# Tuning a nanobody against a Snodgrassella MerR family regulator

The target is a MerR family transcriptional regulator from Snodgrassella, possibly just one domain of it.

Target sequence: MNNIQQDIELSFDDLVRACDNQSSWVLSLIAESVIPATQKPELERYTGYHMAIARRAWRIHRDFDASASATALILQLLDEVEDLRRRG

Starting nanobody, numbered sequentially along the chain: EVQLVESGGGLVQAGGSLRLSCAASGFTSPITMTTWYRQAPGKEREWVAAILLIGITFYADSVKGRFTISRDNSKNTVYLQMNSLKPEDTAVYYCNVETRESRGNFDYYWGQGTQVTVSS

Structure prediction before any mutation:
Amino acid sequence: MNNIQQDIELSFDDLVRACDNQSSWVLSLIAESVIPATQKPELERYTGYHMAIARRAWRIHRDFDASASATALILQLLDEVEDLRRRG
Amino acid sequence: EVQLVESGGGLVQAGGSLRLSCAASGFTSPITMTTWYRQAPGKEREWVAAILLIGITFYADSVKGRFTISRDNSKNTVYLQMNSLKPEDTAVYYCNVETRESRGNFDYYWGQGTQVTVSS
Repeated sequence: MNNIQQDIELSFDDLVRACDNQSSWVLSLIAESVIPATQKPELERYTGYHMAIARRAWRIHRDFDASASATALILQLLDEVEDLRRRG
Repeated sequence: EVQLVESGGGLVQAGGSLRLSCAASGFTSPITMTTWYRQAPGKEREWVAAILLIGITFYADSVKGRFTISRDNSKNTVYLQMNSLKPEDTAVYYCNVETRESRGNFDYYWGQGTQVTVSS
């Protein structure tokens, strides 16, 4: 089973491909701060962590028909609950 | 060993009800999301309903008001109550779970499926 390593270097296009070539979706995730926001996201370098989050978000959007803002909130809540239970 | 076992499928007349179960065992990582999908002959697999660790539920438009997803944490089981069944609900129903192995590392598991057949 192939896992994405968090230390690998990924392009914006790599994230877009993971989201069924929907670049507008990836830009929406950046706009919602799900993925780090910069002035030039298409030139940024991304990690395997960003890829995993993009794929998770895409599934929530594709399958559950959630908007970008709803997806961002869902991901934030899941991350916080998961982190609290891990510490706890 | 990790297992997902769907059950509760069968043959039912239109207007009837069934309750599907997805029993999870052997998971050492937290289950963060459980989703029911279905696949009818000649069609692509489609999502039906989901329940997240945080308790939020989602339903496909075609099943809203008829289907209810719920979770019994004491039995590590997710249910899909299907009421007012229609012939177009006929499909193999699959349970899928997402686990969080570590931050940014998610795994996805599928059950074998359970057949639901709704006769007119």

All structures and binding outcomes here are computed predictions, with no experiments behind them.

## Candidate 1: L53I/R103P/Y108D

The binder's L53, in CDR2, rests against target V81 and R85. In CDR3, R103 forms salt bridges with target D79 and D83, and Y108 lies against target R59. The candidate ranks worse than the starting design, which remains the template. The model finds no reliable pose, and with three changes at once the cause cannot be singled out.

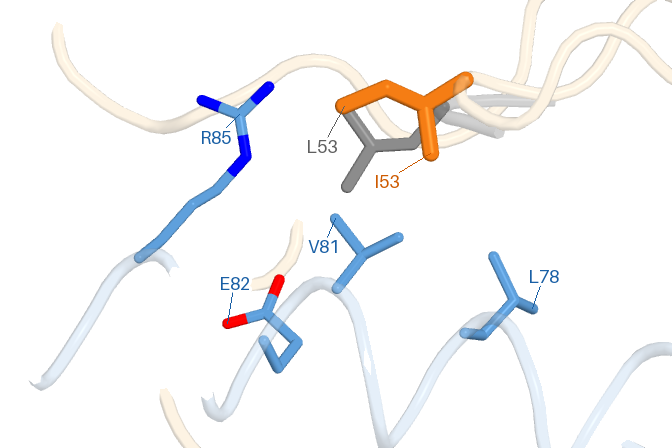
L53I near target L78, V81, E82 and R85, with the old side chain gray, the new one orange and target residues blue. Each close-up shows one of several predicted models, with close polar atoms joined by dashes; the discussion ignores those that don't recur across predictions.

## Candidate 2: E98Q

E98 in CDR3 forms a salt bridge with target R56 but also sits near the like charge of target E82. With glutamine there, predicted affinity falls and the template stays. The binder no longer docks convincingly. Glutamine keeps the shape and drops the charge, so attraction to R56 probably outweighs any repulsion from E82.

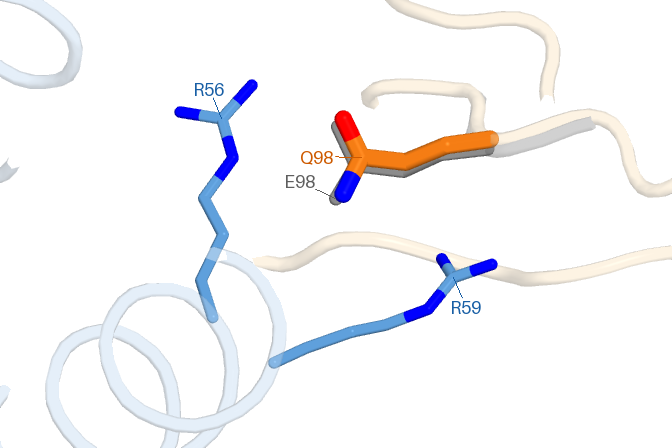
E98Q, overlaid on the template's pose, with target R56 and R59.

## Candidate 3: R100S

R100 in CDR3 pairs with target E82 and D83 while lying close to target R86. The serine version is predicted to bind better and becomes the template. S100 still touches E82, and the binder's P30 gains contact with target R85. Two salt bridges are gone, but exposed ones are often worth little, and removing a long cation beside R86 may more than compensate.

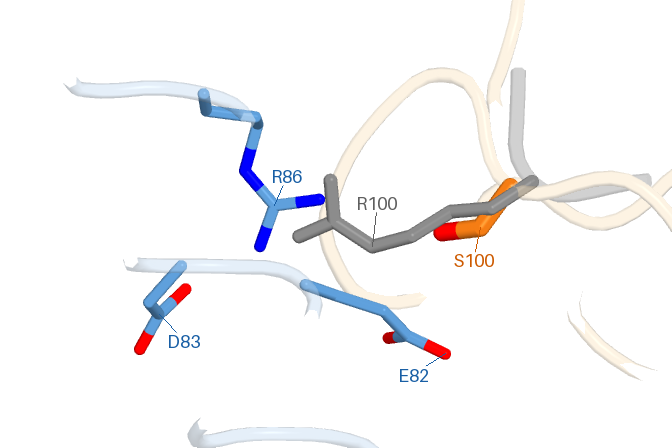
R100S with target E82, D83 and R86.

## Candidate 4: F106G

The ring of F106 in CDR3 covers target A52, I53 and R56. Predicted affinity decreases sharply, so the change is dropped. No dependable pose emerges. Glycine presumably leaves this largely nonpolar patch uncovered and makes the loop floppier too.

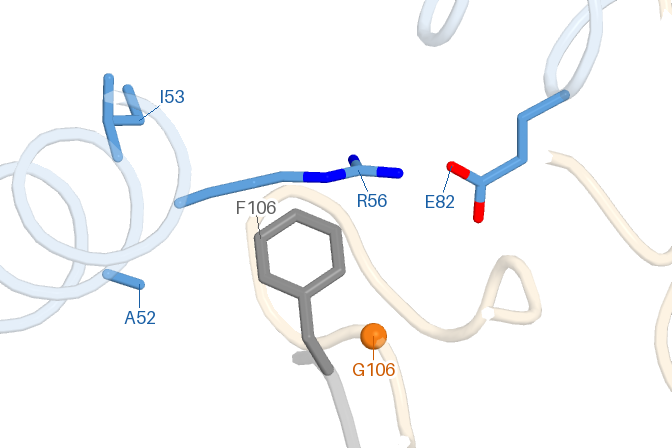
F106G with target A52, I53, R56 and E82.

## Candidate 5: L53E

In the current template, the binder's L53 touches only target V81. Predicted affinity rises with glutamate, and this becomes the new template. E53 leans on target L78 and forms a salt bridge with target R85, while the binder's T32 and S100 lose their packing against target E82. The likely gain is a side chain that offers both carbons for the hydrophobic surface and a charge for the arginine beside it.

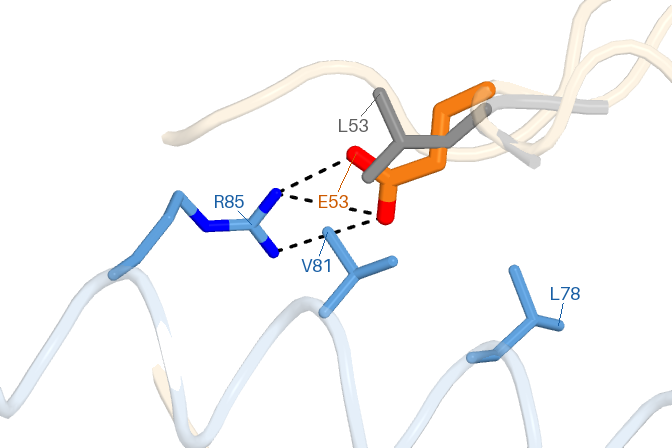
L53E with target L78, V81 and R85.

## Candidate 6: E53I/R103P

The binder's E53 holds target L78 and R85. R103 touches target Y49 and bridges to target D79 and D83, though it is also near target R86. The candidate ranks about the same, and the template is kept. The binder's I53 now contacts target V81 and R85, and P103 sits against R86. Nonpolar contacts seem able to stand in for the salt bridges, although the two changes could be offsetting each other.

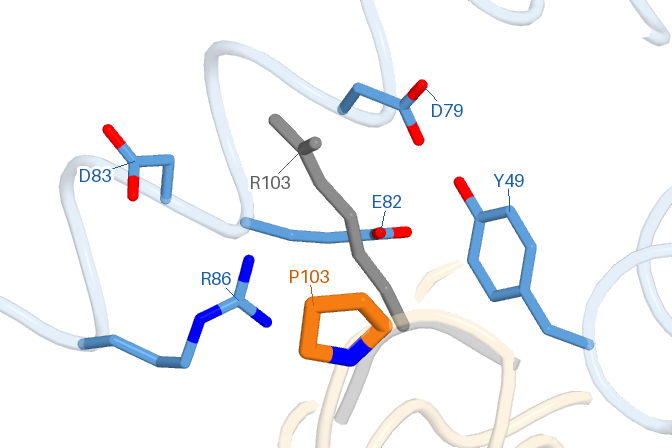
R103P with target Y49, D79, E82, D83 and R86.

## Candidate 7: R103P

Here the binder's R103, with its contacts to target Y49, D79 and D83, is replaced on its own. Predicted affinity is essentially unchanged, so R103 stays. Proline again meets target R86, and relief of charge repulsion there may balance the lost bridges. Together with candidate 6, this suggests that glutamate and isoleucine serve about equally at binder position 53.

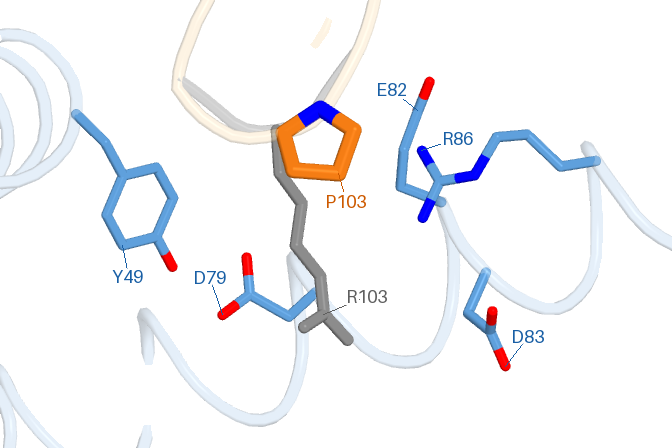
R103P as a single change, with target Y49, D79, E82, D83 and R86.

## Candidate 8: F58L

F58 in CDR2 spans target F64 and I74. The leucine version ranks far worse and is discarded. L58 keeps F64 but no longer reaches I74. Being hydrophobic is apparently not enough here, and the site seems to need the reach and flat face of the ring.

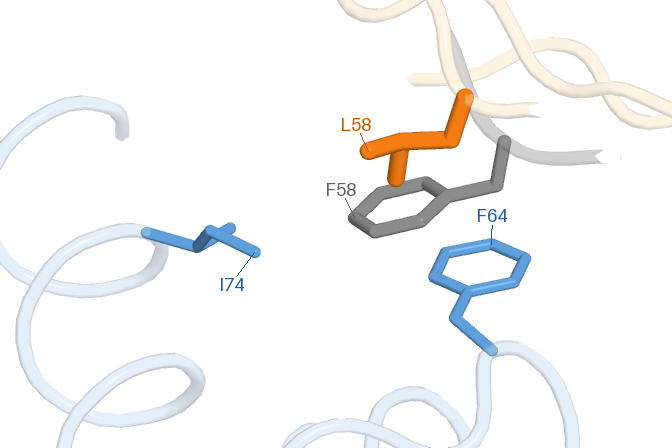
F58L with target F64 and I74.

## Candidate 9: N96D/S100K

In CDR3, N96 hydrogen-bonds to target R59, and S100 only grazes target E82. By the model, this pair is much less likely to bind, and neither change is kept. There is no trustworthy pose to inspect. Each new charge looks complementary to its neighbor on paper, but lysine restores a cation near target R86, and aspartate may be costly to bury. Either could be responsible.

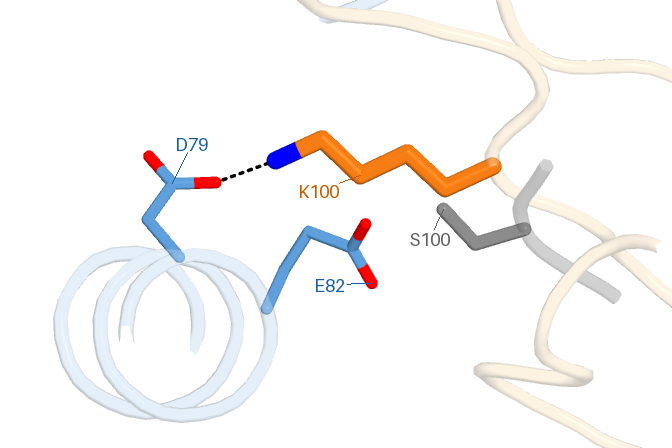
S100K with target D79 and E82.

## Candidate 10: P30L/I54Q/N96D

P30 in CDR1 touches target R85, I54 in CDR2 sits on target L77 and L78, and N96 bonds to target R59. Predicted affinity falls steeply, leaving the template as it is. The model cannot place the binder with confidence. A polar glutamine against two leucines is a plausible culprit, but N96D is shared with the previous candidate and is also suspect.

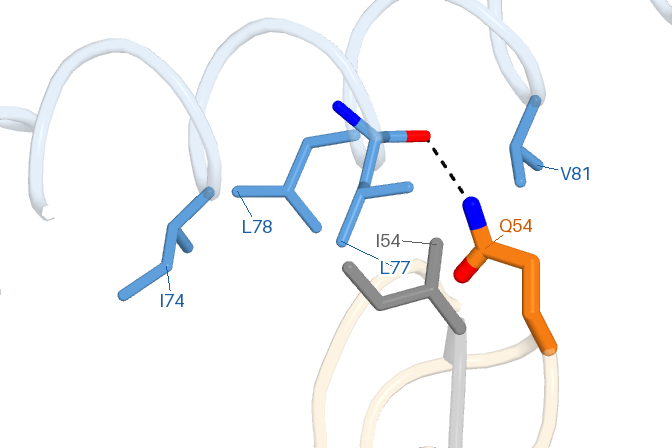
I54Q with target I74, L77, L78 and V81.

## Candidate 11: T32S/G104E/Y108K

T32 in CDR1 brushes target R56, L78 and R85, and G104 in CDR3 makes only slight contact with target Y49 and A52. Y108 lies on target R59. The combination ranks far worse and is set aside. It yields no settled pose. Lysine next to R59 could be repelled, and losing the glycine could distort CDR3, but these effects are not separated.

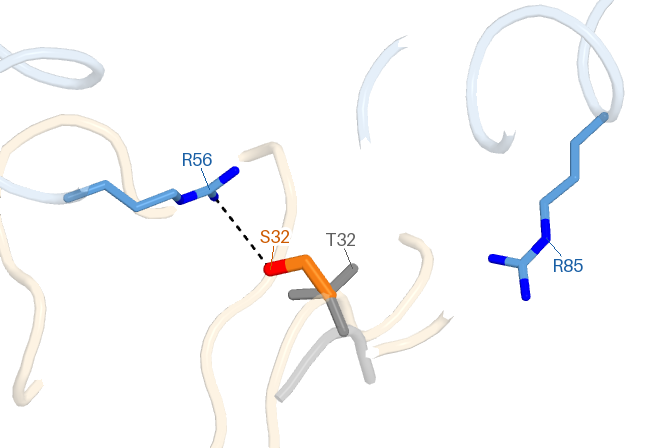
T32S with target R56 and R85.

## Candidate 12: T35K/Y108N

T35 in CDR1 hydrogen-bonds to target R59 and touches target F64, while Y108 flanks the same arginine. This candidate is predicted to bind much worse, so both residues stay. Docking is again unreliable. A long, positive lysine probably fits poorly where a small hydroxyl serves R59, and asparagine removes the neighboring ring at the same time.

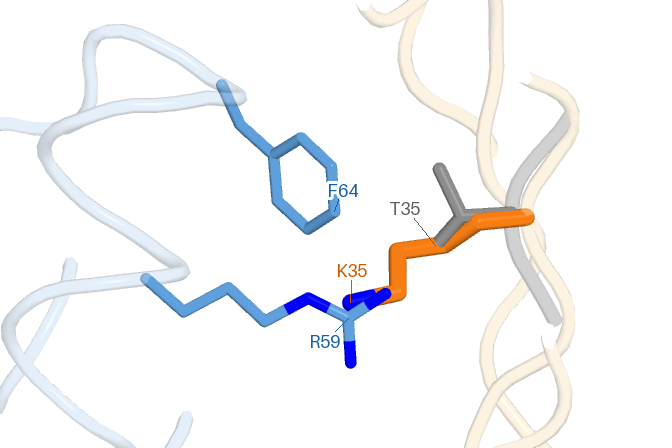
T35K, overlaid on the template's pose, with target R59 and F64.

## Candidate 13: Y108L

This time only the binder's Y108, which lies against target R59, is changed. Predicted affinity decreases greatly, and tyrosine is retained. Leucine hardly reaches R59, the binder's T35 loses its hydrogen bond to that arginine, and E98 picks up a salt bridge to it. The ring probably holds R59 in position for its other partners, as aromatics often do with arginine. That may also contribute to the results for candidates 1, 11 and 12.

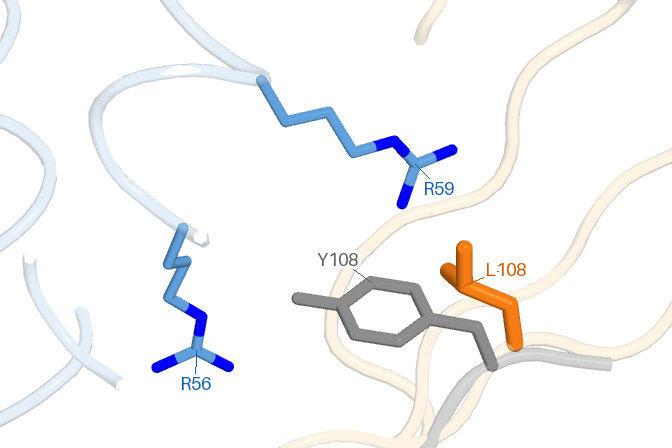
Y108L with target R56 and R59.

## Candidate 14: S100K

The binder's S100, in marginal contact with target E82, now changes alone. The result ranks far worse, and serine stays. K100 reaches E82 but brings its charge close to target R86, and the binder's R103 loses its bridges to target D79 and D83. As with the original arginine, a long cation seems unwelcome here. This change could account for candidate 9 by itself, so the effect of N96D remains unknown.

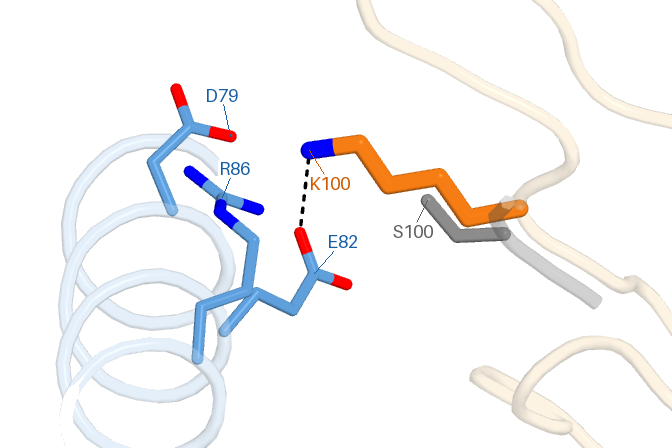
S100K with target D79, E82 and R86.

## Candidate 15: N96W

The binder's N96 supplies one of the hydrogen bonds to target R59. With tryptophan, the model finds binding much less likely, and the change is rejected. No credible pose remains. The bulky indole probably gives up that bond and crowds the residues gathered around the arginine.

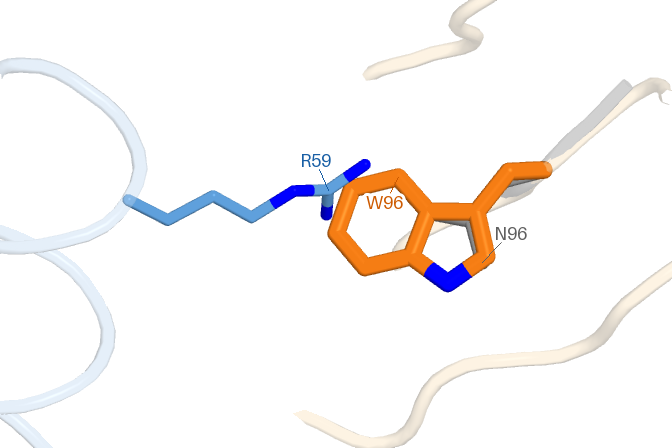
N96W, overlaid on the template's pose, with target R59.

## Candidate 16: R103M/F106V

The binder's R103 contacts target Y49, D79 and D83, and F106 covers target A52, I53 and R56. Predicted affinity falls a long way, so the template holds. The binder's placement becomes uncertain. Since position 103 tolerates proline while position 106 does not tolerate glycine, losing the ring is the likelier cause, though methionine is not tested alone.

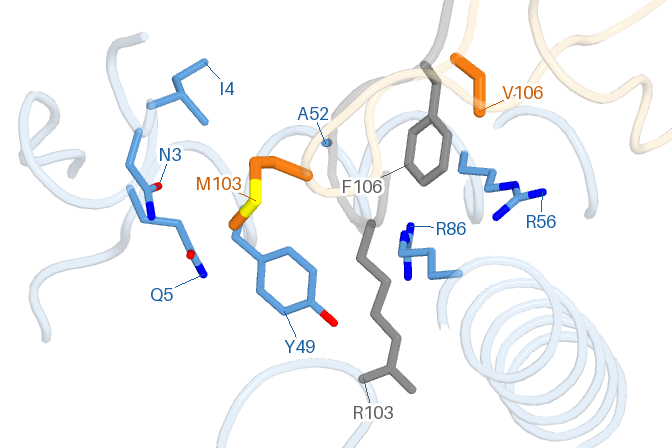
R103M/F106V with target N3, I4, Q5, Y49, A52, R56 and R86.

## Candidate 17: M33I/T57L

M33 in CDR1 nestles against target I60 and F64, whereas T57 in CDR2 has no consistent target contact. Predicted affinity increases, and both changes enter the template. I33 touches the same two residues and L57 still has no lasting partner, so the contacts do not explain the gain. A stiffer, branched side chain may suit the hydrophobic patch, but an indirect effect of L57 is also possible.

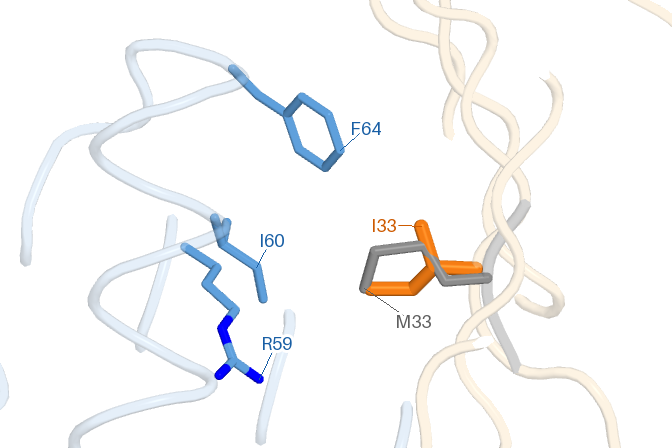
M33I with target R59, I60 and F64.

## Candidate 18: P30I/E53I/R103P

The binder's P30 touches target R85, E53 contacts target L78 and bridges to R85, and R103 now rests only on target Y49. This candidate ranks better, and all three changes are kept. I30 reaches target E82 as well as R85, the binder's I53 lies on target V81 and R85, and P103 meets target R86. The binder's T32 and S100 also regain packing against E82.

Nonpolar side chains appear to suit the carbon stems of this helix's charged residues. E53I/R103P makes no difference in candidate 6, which points toward P30I, but the template has changed since then, so the credit is uncertain.

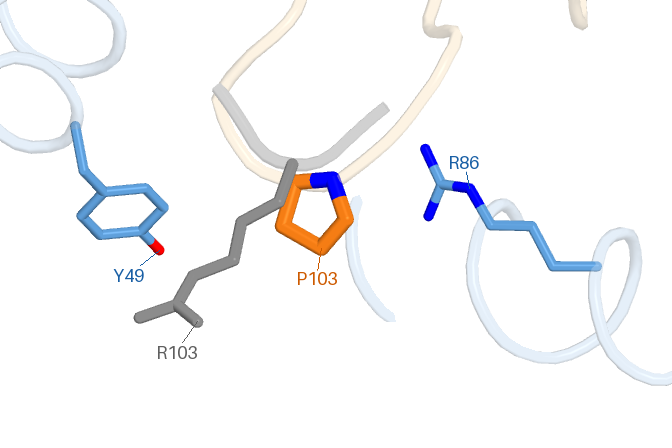
R103P with target Y49 and R86.

## The resulting design

Candidate 18 is the best overall. It carries P30I/M33I/L53I/T57L/R100S/R103P, has a confidently modelled interface and ranks far better than the start.

Final sequence: EVQLVESGGGLVQAGGSLRLSCAASGFTSIITITTWYRQAPGKEREWVAAILIIGILFYADSVKGRFTISRDNSKNTVYLQMNSLKPEDTAVYYCNVETSESPGNFDYYWGQGTQVTVSS

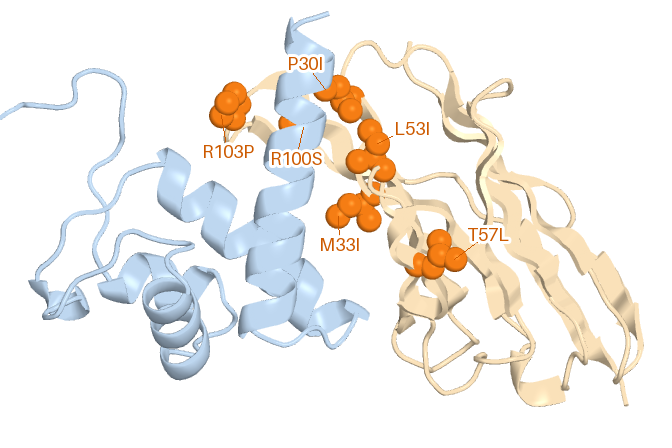
The final complex, with the target pale blue, the binder pale orange and side chains that differ from the start as orange spheres.

## What this target wants

The predictions favor hydrophobic coverage of target I60, F64, I74, L77, L78 and V81. The binder provides it with aliphatic residues at 33, 53 and 54, plus the rings of F58 and framework W47. Another ring, F106, covers target A52, I53 and R56.

Two target arginines anchor the polar side. R56 favors a negative charge at binder position 98. R59 takes hydrogen bonds from the binder's T35, N96 and framework Y37, with Y108 alongside, and target D63 bonds to Y37 and W47.

Near target E82, R85 and R86, the model is more permissive. Position 53 accepts glutamate or isoleucine, and 103 accepts arginine or proline. The best design uses I30 and P103 for packing, and a small S100 that hydrogen-bonds to both E82 and R86.

The predictions argue against shrinking the aromatics at 58, 106 or 108, neutralizing E98, adding bulk at 96, or placing a long positive side chain at 100.